Reading side-chain replacements in a minibinder for a YCII-related protein

The target is a YCII-related domain-containing protein from a Chloroflexota bacterium, possibly one domain of a longer chain. Its site combines the face of a helix with neighbouring strands and loops.

Target sequence: MVRQRSGSSRSTNVFVDPGCRLSSVPWDSKERQTRRTTVRYMLTFYAIENEWMALPQSEREAGIADIGQWFAEHGRAGKIVEGHRLGRGTKTVRLGRVRKKDLAMVSDGPFIEAKESVGSYAVVEVKDEDEAIAIAKRWPAGGAVEVRPVAD

Starting binder, 66 residues: MSKKERKKILRNFEFFVQFMPDEFEEGAKQLAKAIKKGDKKEIFKILKKLPKSQQKAFWAFLKEFL

Structure prediction before any mutation:
């Protein structure tokens, strides 16, 4: 039962037989009310620790206002589903092999070491990947934004 | 403002507040309460009482809804 694949929403809705398909309404039933024309993406905001606090006060204040406008604009448009700033102190739990009941191991730090770390995330609901990227490009706090589809 | 709209505004405001310096926390709490009630008059009253730097930051968010 394939409702809608993550990724490009454009291609799945433009099939070669466009003219007469009222009978293609899904089966049959309960899914009509749950059909979505949107997809969700997780935006993961990476930053180099403390760059924000290193800014002069006037630049921090301007940056806070810019973040406020980002949330106001996209939140007003109904695009933001959720988000949180994340704390420090990441730990990794390694579970071993799939279905092998290996002993779990806990270590400090993220699974993959990098100069940048995840500082926050948001989930957005958008029409397609291009819209998710456009929203991410407007993030004003610098660093990088990873744009990843939420599987439905 | 509808009840659904106020909930969305409040959720996004609370996410935004997480990026603010600690000195903004009291103003943010007061504004969140007024947003939850949909009380525009109280929102403006609170804004007027805050330091001007805080007014600028909060207004950048709020102007899209008021």
């Amino acid at each position: 039962m394939v409702r809608q694949r993550s990724g490009s929403s454009r291609s799945t809705n433009v099939f070669v037989d466009p003219g007469c398909r009222l009978s293609s309404v899904p089966w049959d039933s309960k899914e009509r009310q749950t059909r979505r024309t949107t997809v969700r993406y997780m935006l993961t905001f990476y930053a180099i620790e403390n760059e924000w606090m290193a800014l002069p006060q006037s630049e921090r204040e301007a940056g806070i206002a810019d973040i406020g406008q980002w949330f106001a604009e996209h939140g007003r448009a109904g695009k933001i589903v959720e988000g949180h700033r994340l704390g420090r102190g990441t730990k990794t739990v390694r579970l071993g092999r799939v279905r092998k009941k290996d002993l779990a191991m806990v270590s400090d730090g993220p699974f993959i070491e990098a100069k940048e770390s995840v500082g926050s995330y948001a989930v957005v609901e958008v029409k397609d990947e291009d819209e998710a990227i456009a929203i991410a490009k407007r993030w004003p706090a610098g660093g990088a934004v990873e744009v990843r589809p939420v599987a439905d | 403002m509808s009840k659904k709209e106020r909930k969305k505004i409040l959720r996004n405001f609370e996410f935004f507040v997480q990026f603010m310096p600690d000195e903004f926390e009291e103003g943010a709490k007061q504004l969140a309460k007024a947003i939850k009630k949909g009380d525009k008059k109280e929102i403006f009253k609170i804004l007027k009482k805050l330091p001007k730097s805080q007014q600028k930051a909060f207004w950048a968010f709020l102007k899209e809804f008021l």

Helix 1 of the binder lies between the target's helix (around Ile64 to Gly75) and the strand carrying Arg85, while binder helix 4 follows the target from Ala65 to Arg76. All structures here are models, so read every binding effect as a prediction. Each variant is built on, and compared with, the best so far: the working design.

As a result of Ala57Met, predicted affinity is neither gained nor lost. In helix 4, alanine only grazes the target's Ile64 and Ala65, whereas methionine rests on both and reaches Glu61. The pose shifts and helix 1 gains hydrogen bonds, but with no net benefit, Ala57 stays.

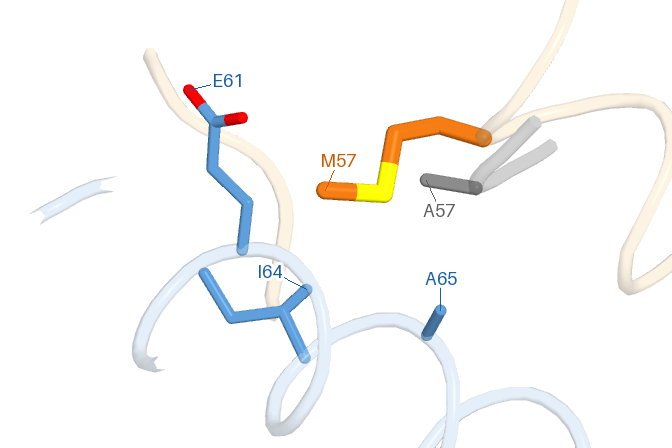
Ala57Met beside target Glu61, Ile64 and Ala65, with the old side chain gray, the new one orange and target residues blue. Dashes in these pictures mark polar contacts in a single prediction; a bond that most other predictions lack is treated as absent in the text.

The binder with Gln18Met and Ala57Lys is a weaker predicted hit, with no reliable placement on the target. Binder Gln18 hydrogen-bonds to the backbone of target Arg85, which a methionine side chain cannot do comparably. That may matter, though the lysine could also be responsible.

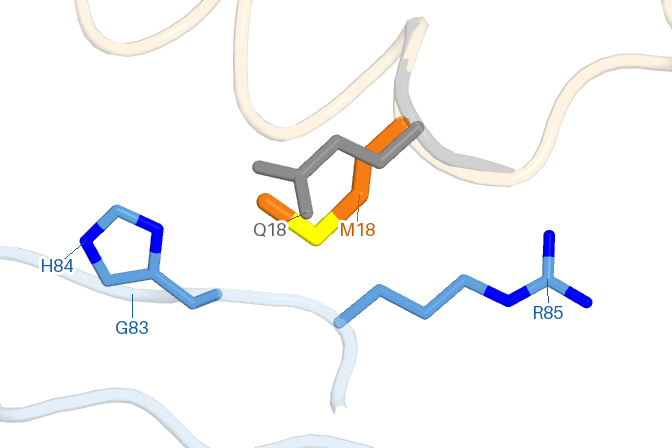
Gln18Met, overlaid on the earlier pose, near target Gly83, His84 and Arg85.

Phe16Lys with Phe61Tyr is expected to weaken binding, and the pose becomes uncertain. Both original rings cover the target's Gly68 and Phe71. Glycine leaves a flat patch suited to a ring, so adding a charge and a hydroxyl there is plausibly costly.

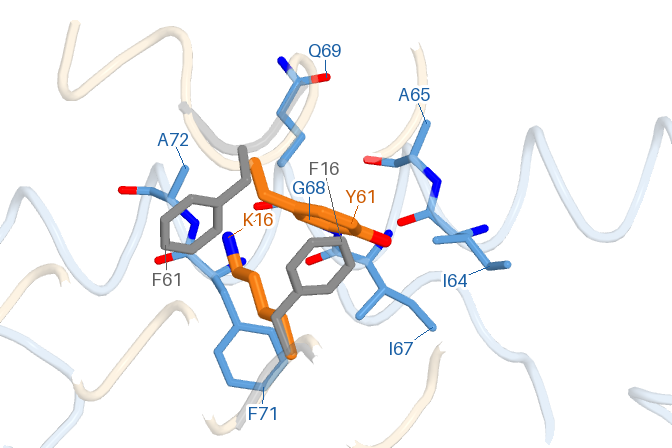
Phe16Lys and Phe61Tyr, overlaid on the earlier pose, around target Gly68, Phe71 and Ala72.

For Phe15Met, the predicted verdict is a large improvement. This helix 1 residue keeps its contacts with target Phe71 and Gly83 and adds Ile80 and Glu82. A flexible hydrophobic chain probably follows the gap between helix and strand better than a rigid ring. Met15 enters the working design.

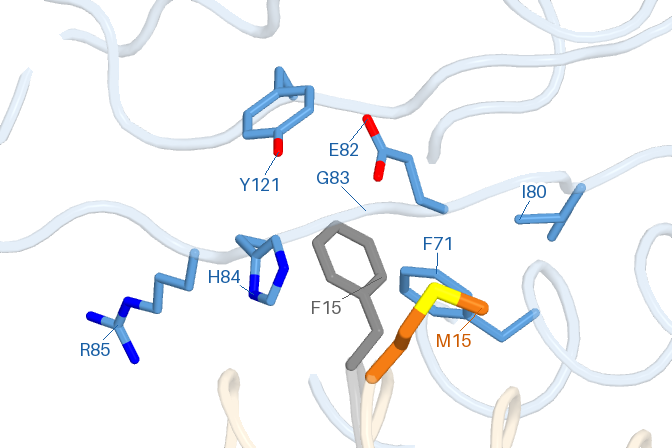
Phe15Met among target Phe71, Ile80, Glu82 and Gly83.

With Phe19Tyr and Ala60Lys, much predicted affinity is lost and no clear pose emerges. Binder Phe19 occupies a pocket formed by target Ile67, Phe71, Arg85, Ser120 and Trp139, while binder Ala60 rests on target Ala65. Both positions become larger and more polar, and their effects cannot be separated here.

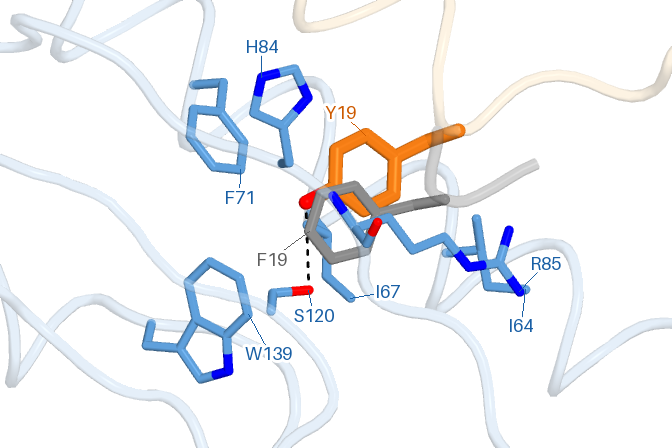
Phe19Tyr near target Ile67, Phe71, Ser120 and Trp139.

The binder carrying Phe16Asp and Phe65Val models as a far weaker hit, without a trustworthy pose. Aspartate brings charge to the nonpolar patch around target Ile64 and Ile67, and valine offers less surface to target Ala72 and Arg76.

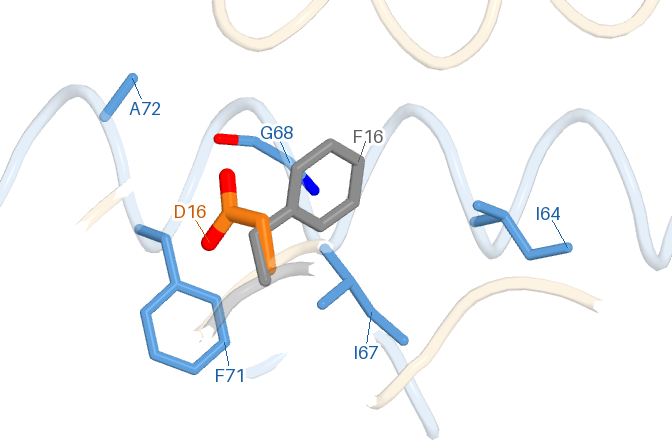
Phe16Asp, overlaid on the earlier pose, by target Ile64, Ile67, Gly68 and Phe71.

Phe19Ile with Glu64Asp is expected to weaken binding sharply, leaving the placement unresolved. Branched isoleucine may fill the pocket poorly. Binder Glu64 hydrogen-bonds to target Gln69 and forms a salt bridge with Arg76, and shorter aspartate may not reach them.

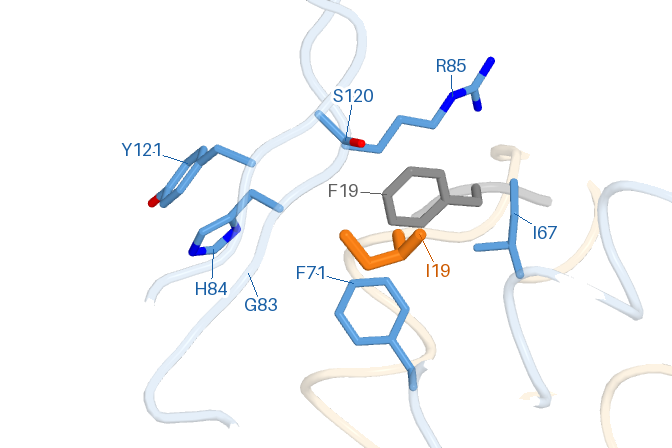
Phe19Ile near target Ile67, Phe71 and Arg85.

Ala60Glu plus Glu64Lys amounts to a large predicted setback, again with no dependable pose. Lysine would face target Arg76 with a like charge, and the new glutamate lies near target Asp66, so repulsion is possible at either position.

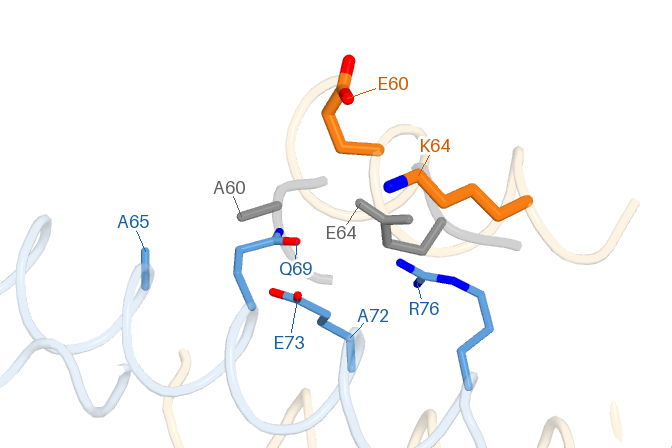
Glu64Lys and Ala60Glu along target Ala65, Gln69 and Arg76.

Through Glu64Val and Phe65Tyr, predicted affinity is gained. Valine gives up the salt bridge but lies against target Ala72, Glu73 and Arg76, with a backbone hydrogen bond to Arg76. Tyrosine keeps the old ring contacts and adds hydrogen bonds to the backbone of target Ala72 and Arg76. Both are carried forward, sharing the credit.

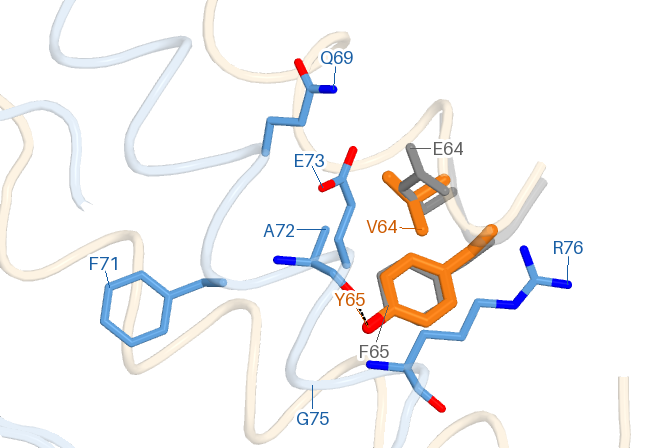
Glu64Val and Phe65Tyr against target Ala72, Glu73 and Arg76.

The binder with Phe19Tyr and Ala60Glu is a much weaker predicted hit. Tyrosine keeps the pocket contacts and hydrogen-bonds to target Ser120, glutamate still touches target Ala65, and binder Val64 loses target Glu73. These small changes hardly explain the drop, though an acid near target Asp66 might contribute.

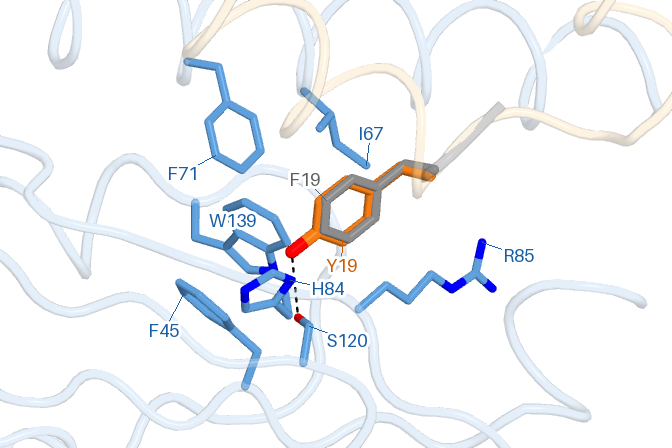
Phe19Tyr with target Phe71, Ser120 and Trp139.

Ser2Gly with Phe24Trp is expected to improve binding. Binder position 2 makes no lasting contact either way. In helix 2, tryptophan reaches target Ile64 where phenylalanine had no stable contact, and binder Gln18 gains a hydrogen bond to target His84. The larger ring is the likelier cause, though untested alone, and both replacements are kept.

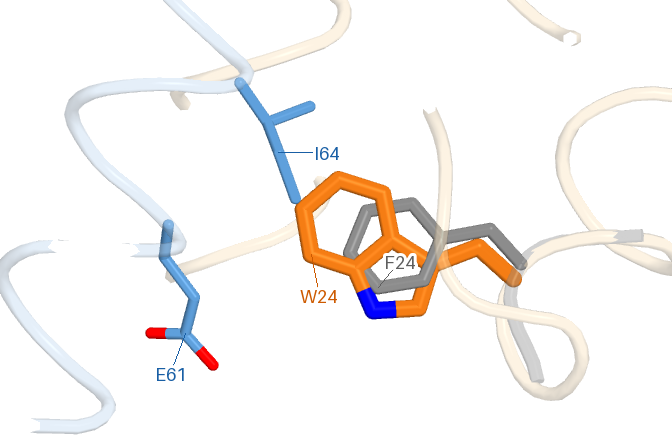
Phe24Trp beside target Glu61 and Ile64.

Pro21Leu with Val64Gln comes out as a major predicted setback, with no convincing pose. Binder Pro21 touches target Ile64 and may also shape the loop after helix 1. Glutamine meanwhile removes valine's compact fit against the target helix.

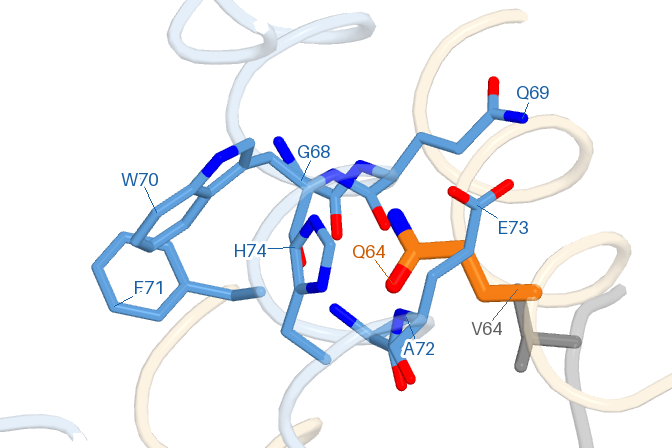
Val64Gln, overlaid on the earlier pose, near target Gln69, Ala72 and Glu73.

As a result of Asn12Ile and Ala60Lys, predicted affinity rises. Asparagine touches only target Gly75, while isoleucine extends the hydrophobic contact to Phe71 and Ile80. Lysine keeps target Ala65, adds Gln69 and forms a salt bridge with Asp66. Although binder Phe16 and Ser53 lose some packing, the pair joins the working design.

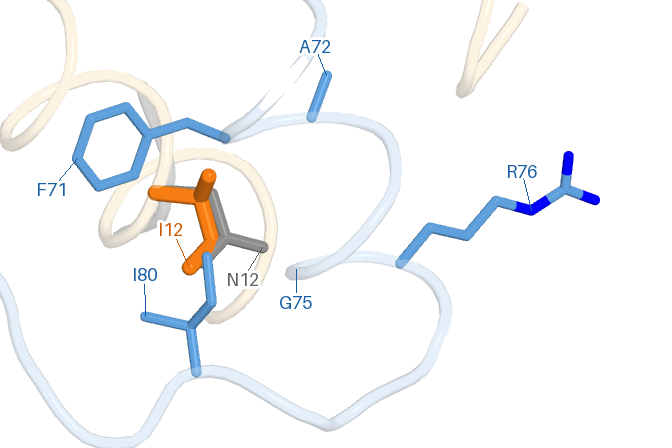
Asn12Ile by target Phe71, Gly75 and Ile80.

The binder with Phe19Tyr and Ser53Tyr is a comparable hit in the models, and is not adopted. Binder Tyr19 again bonds to target Ser120, but binder Gln18 loses its bonds to target Gly83 and His84. In helix 4, Tyr53 trades serine's hydrogen bond with target Glu61 for packing against it.

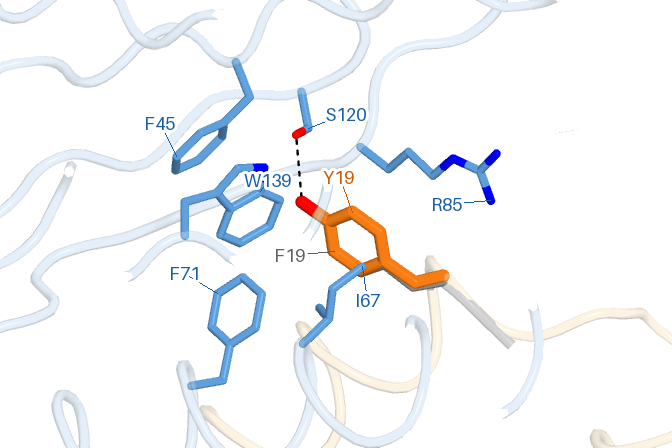
Phe19Tyr among target Ile67, Arg85, Ser120 and Trp139.

Phe19Tyr with Lys60Asn is expected to leave binding about as it is, so neither is kept. Tyrosine makes the same hydrogen-bond trade. Asparagine gives up the salt bridge to target Asp66 but bonds to the backbone of Ala65, and binder Phe16 regains packing, which may compensate.

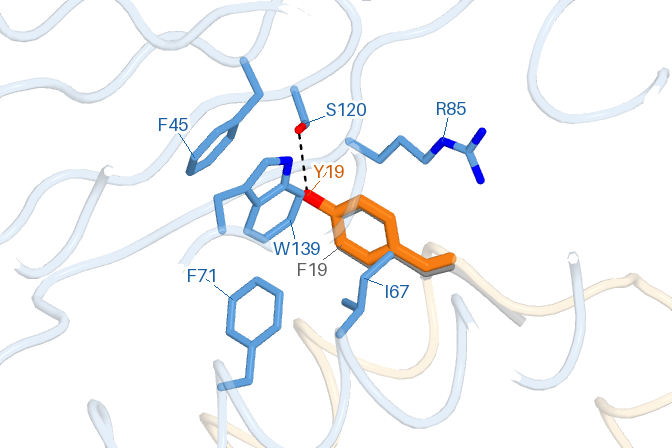
Phe19Tyr near target Phe45, Ser120 and Trp139.

Phe19Tyr alone is a neutral change by prediction, and Phe19 stays. The bond to target Ser120 seems offset by binder Gln18 losing those same two bonds and binder Met15 leaving target Gly83. This variant contains both Tyr19 and Lys60, so that pair's earlier poor showing apparently depends on the rest of the binder.

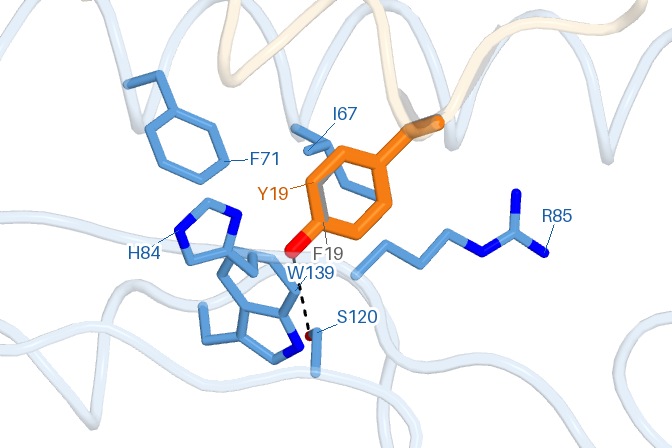
Phe19Tyr beside target His84, Arg85 and Ser120.

With Met15Glu and Glu23Gly, predicted affinity falls steeply and the binder finds no settled pose. Glutamate puts a charge against target Phe71 and Ile80, close to acidic Glu82. Binder Glu23 only brushes target Gln57, but glycine could loosen helix 2.

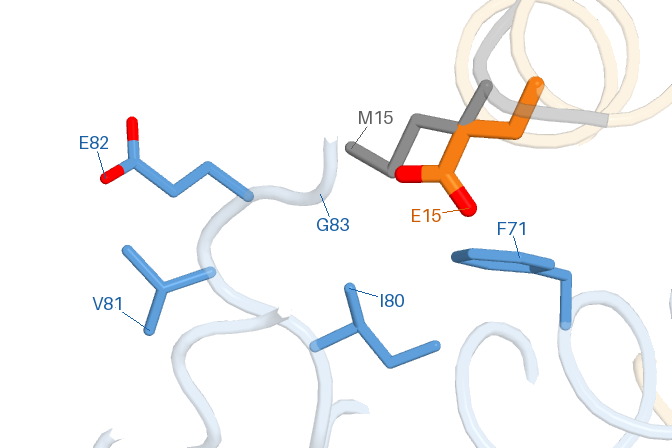
Met15Glu, overlaid on the earlier pose, near target Phe71, Ile80 and Glu82.

The binder with Phe19Leu and Tyr65Trp is a far weaker predicted hit whose pose is unclear. Leucine removes the ring from the pocket, and bulkier tryptophan lacks tyrosine's hydroxyl for bonding to the target backbone. Either could be responsible.

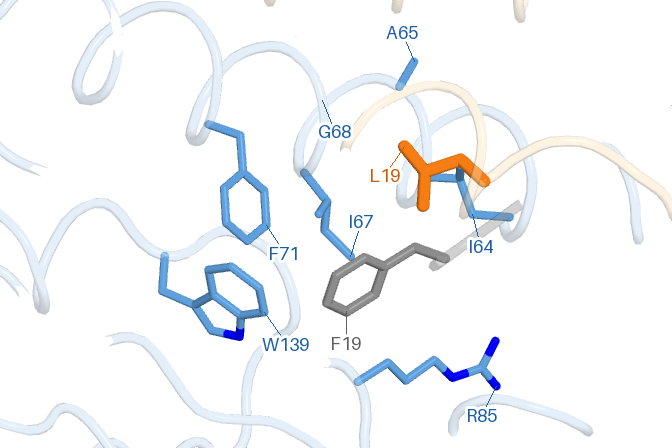
Phe19Leu, overlaid on the earlier pose, by target Ile67, Phe71 and Trp139.

The best design overall carries Ser2Gly, Asn12Ile, Phe15Met, Phe24Trp, Ala60Lys, Glu64Val and Phe65Tyr. It is predicted to bind far better than the start, with a confidently modelled interface.

Final binder: MGKKERKKILRIFEMFVQFMPDEWEEGAKQLAKAIKKGDKKEIFKILKKLPKSQQKAFWKFLKVYL

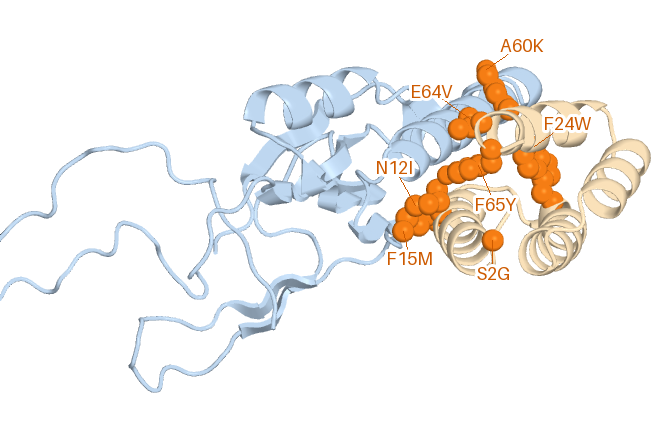
The final complex, target pale blue and binder pale orange, with changed side chains as orange spheres.

The predictions favor a hydrophobic helix 1 face around target Phe71: isoleucine at binder position 12, flexible methionine at 15 (the only gain traced to a single replacement), and rings at 16 and 19. Position 19 can accept tyrosine, without benefit. Binder Gln18 supplies hydrogen bonds to the target strand, while Pro21 and Trp24 cover target Ile64. On helix 4, the models favor Phe61 over target Gly68, lysine or asparagine at 60, and Val64 with Tyr65 against target Ala72 and Arg76.

They disfavor charges at binder positions 15 and 16, aliphatic side chains at 19, glutamate at 60, and aspartate, lysine or glutamine at 64, although each of these warnings comes from paired replacements.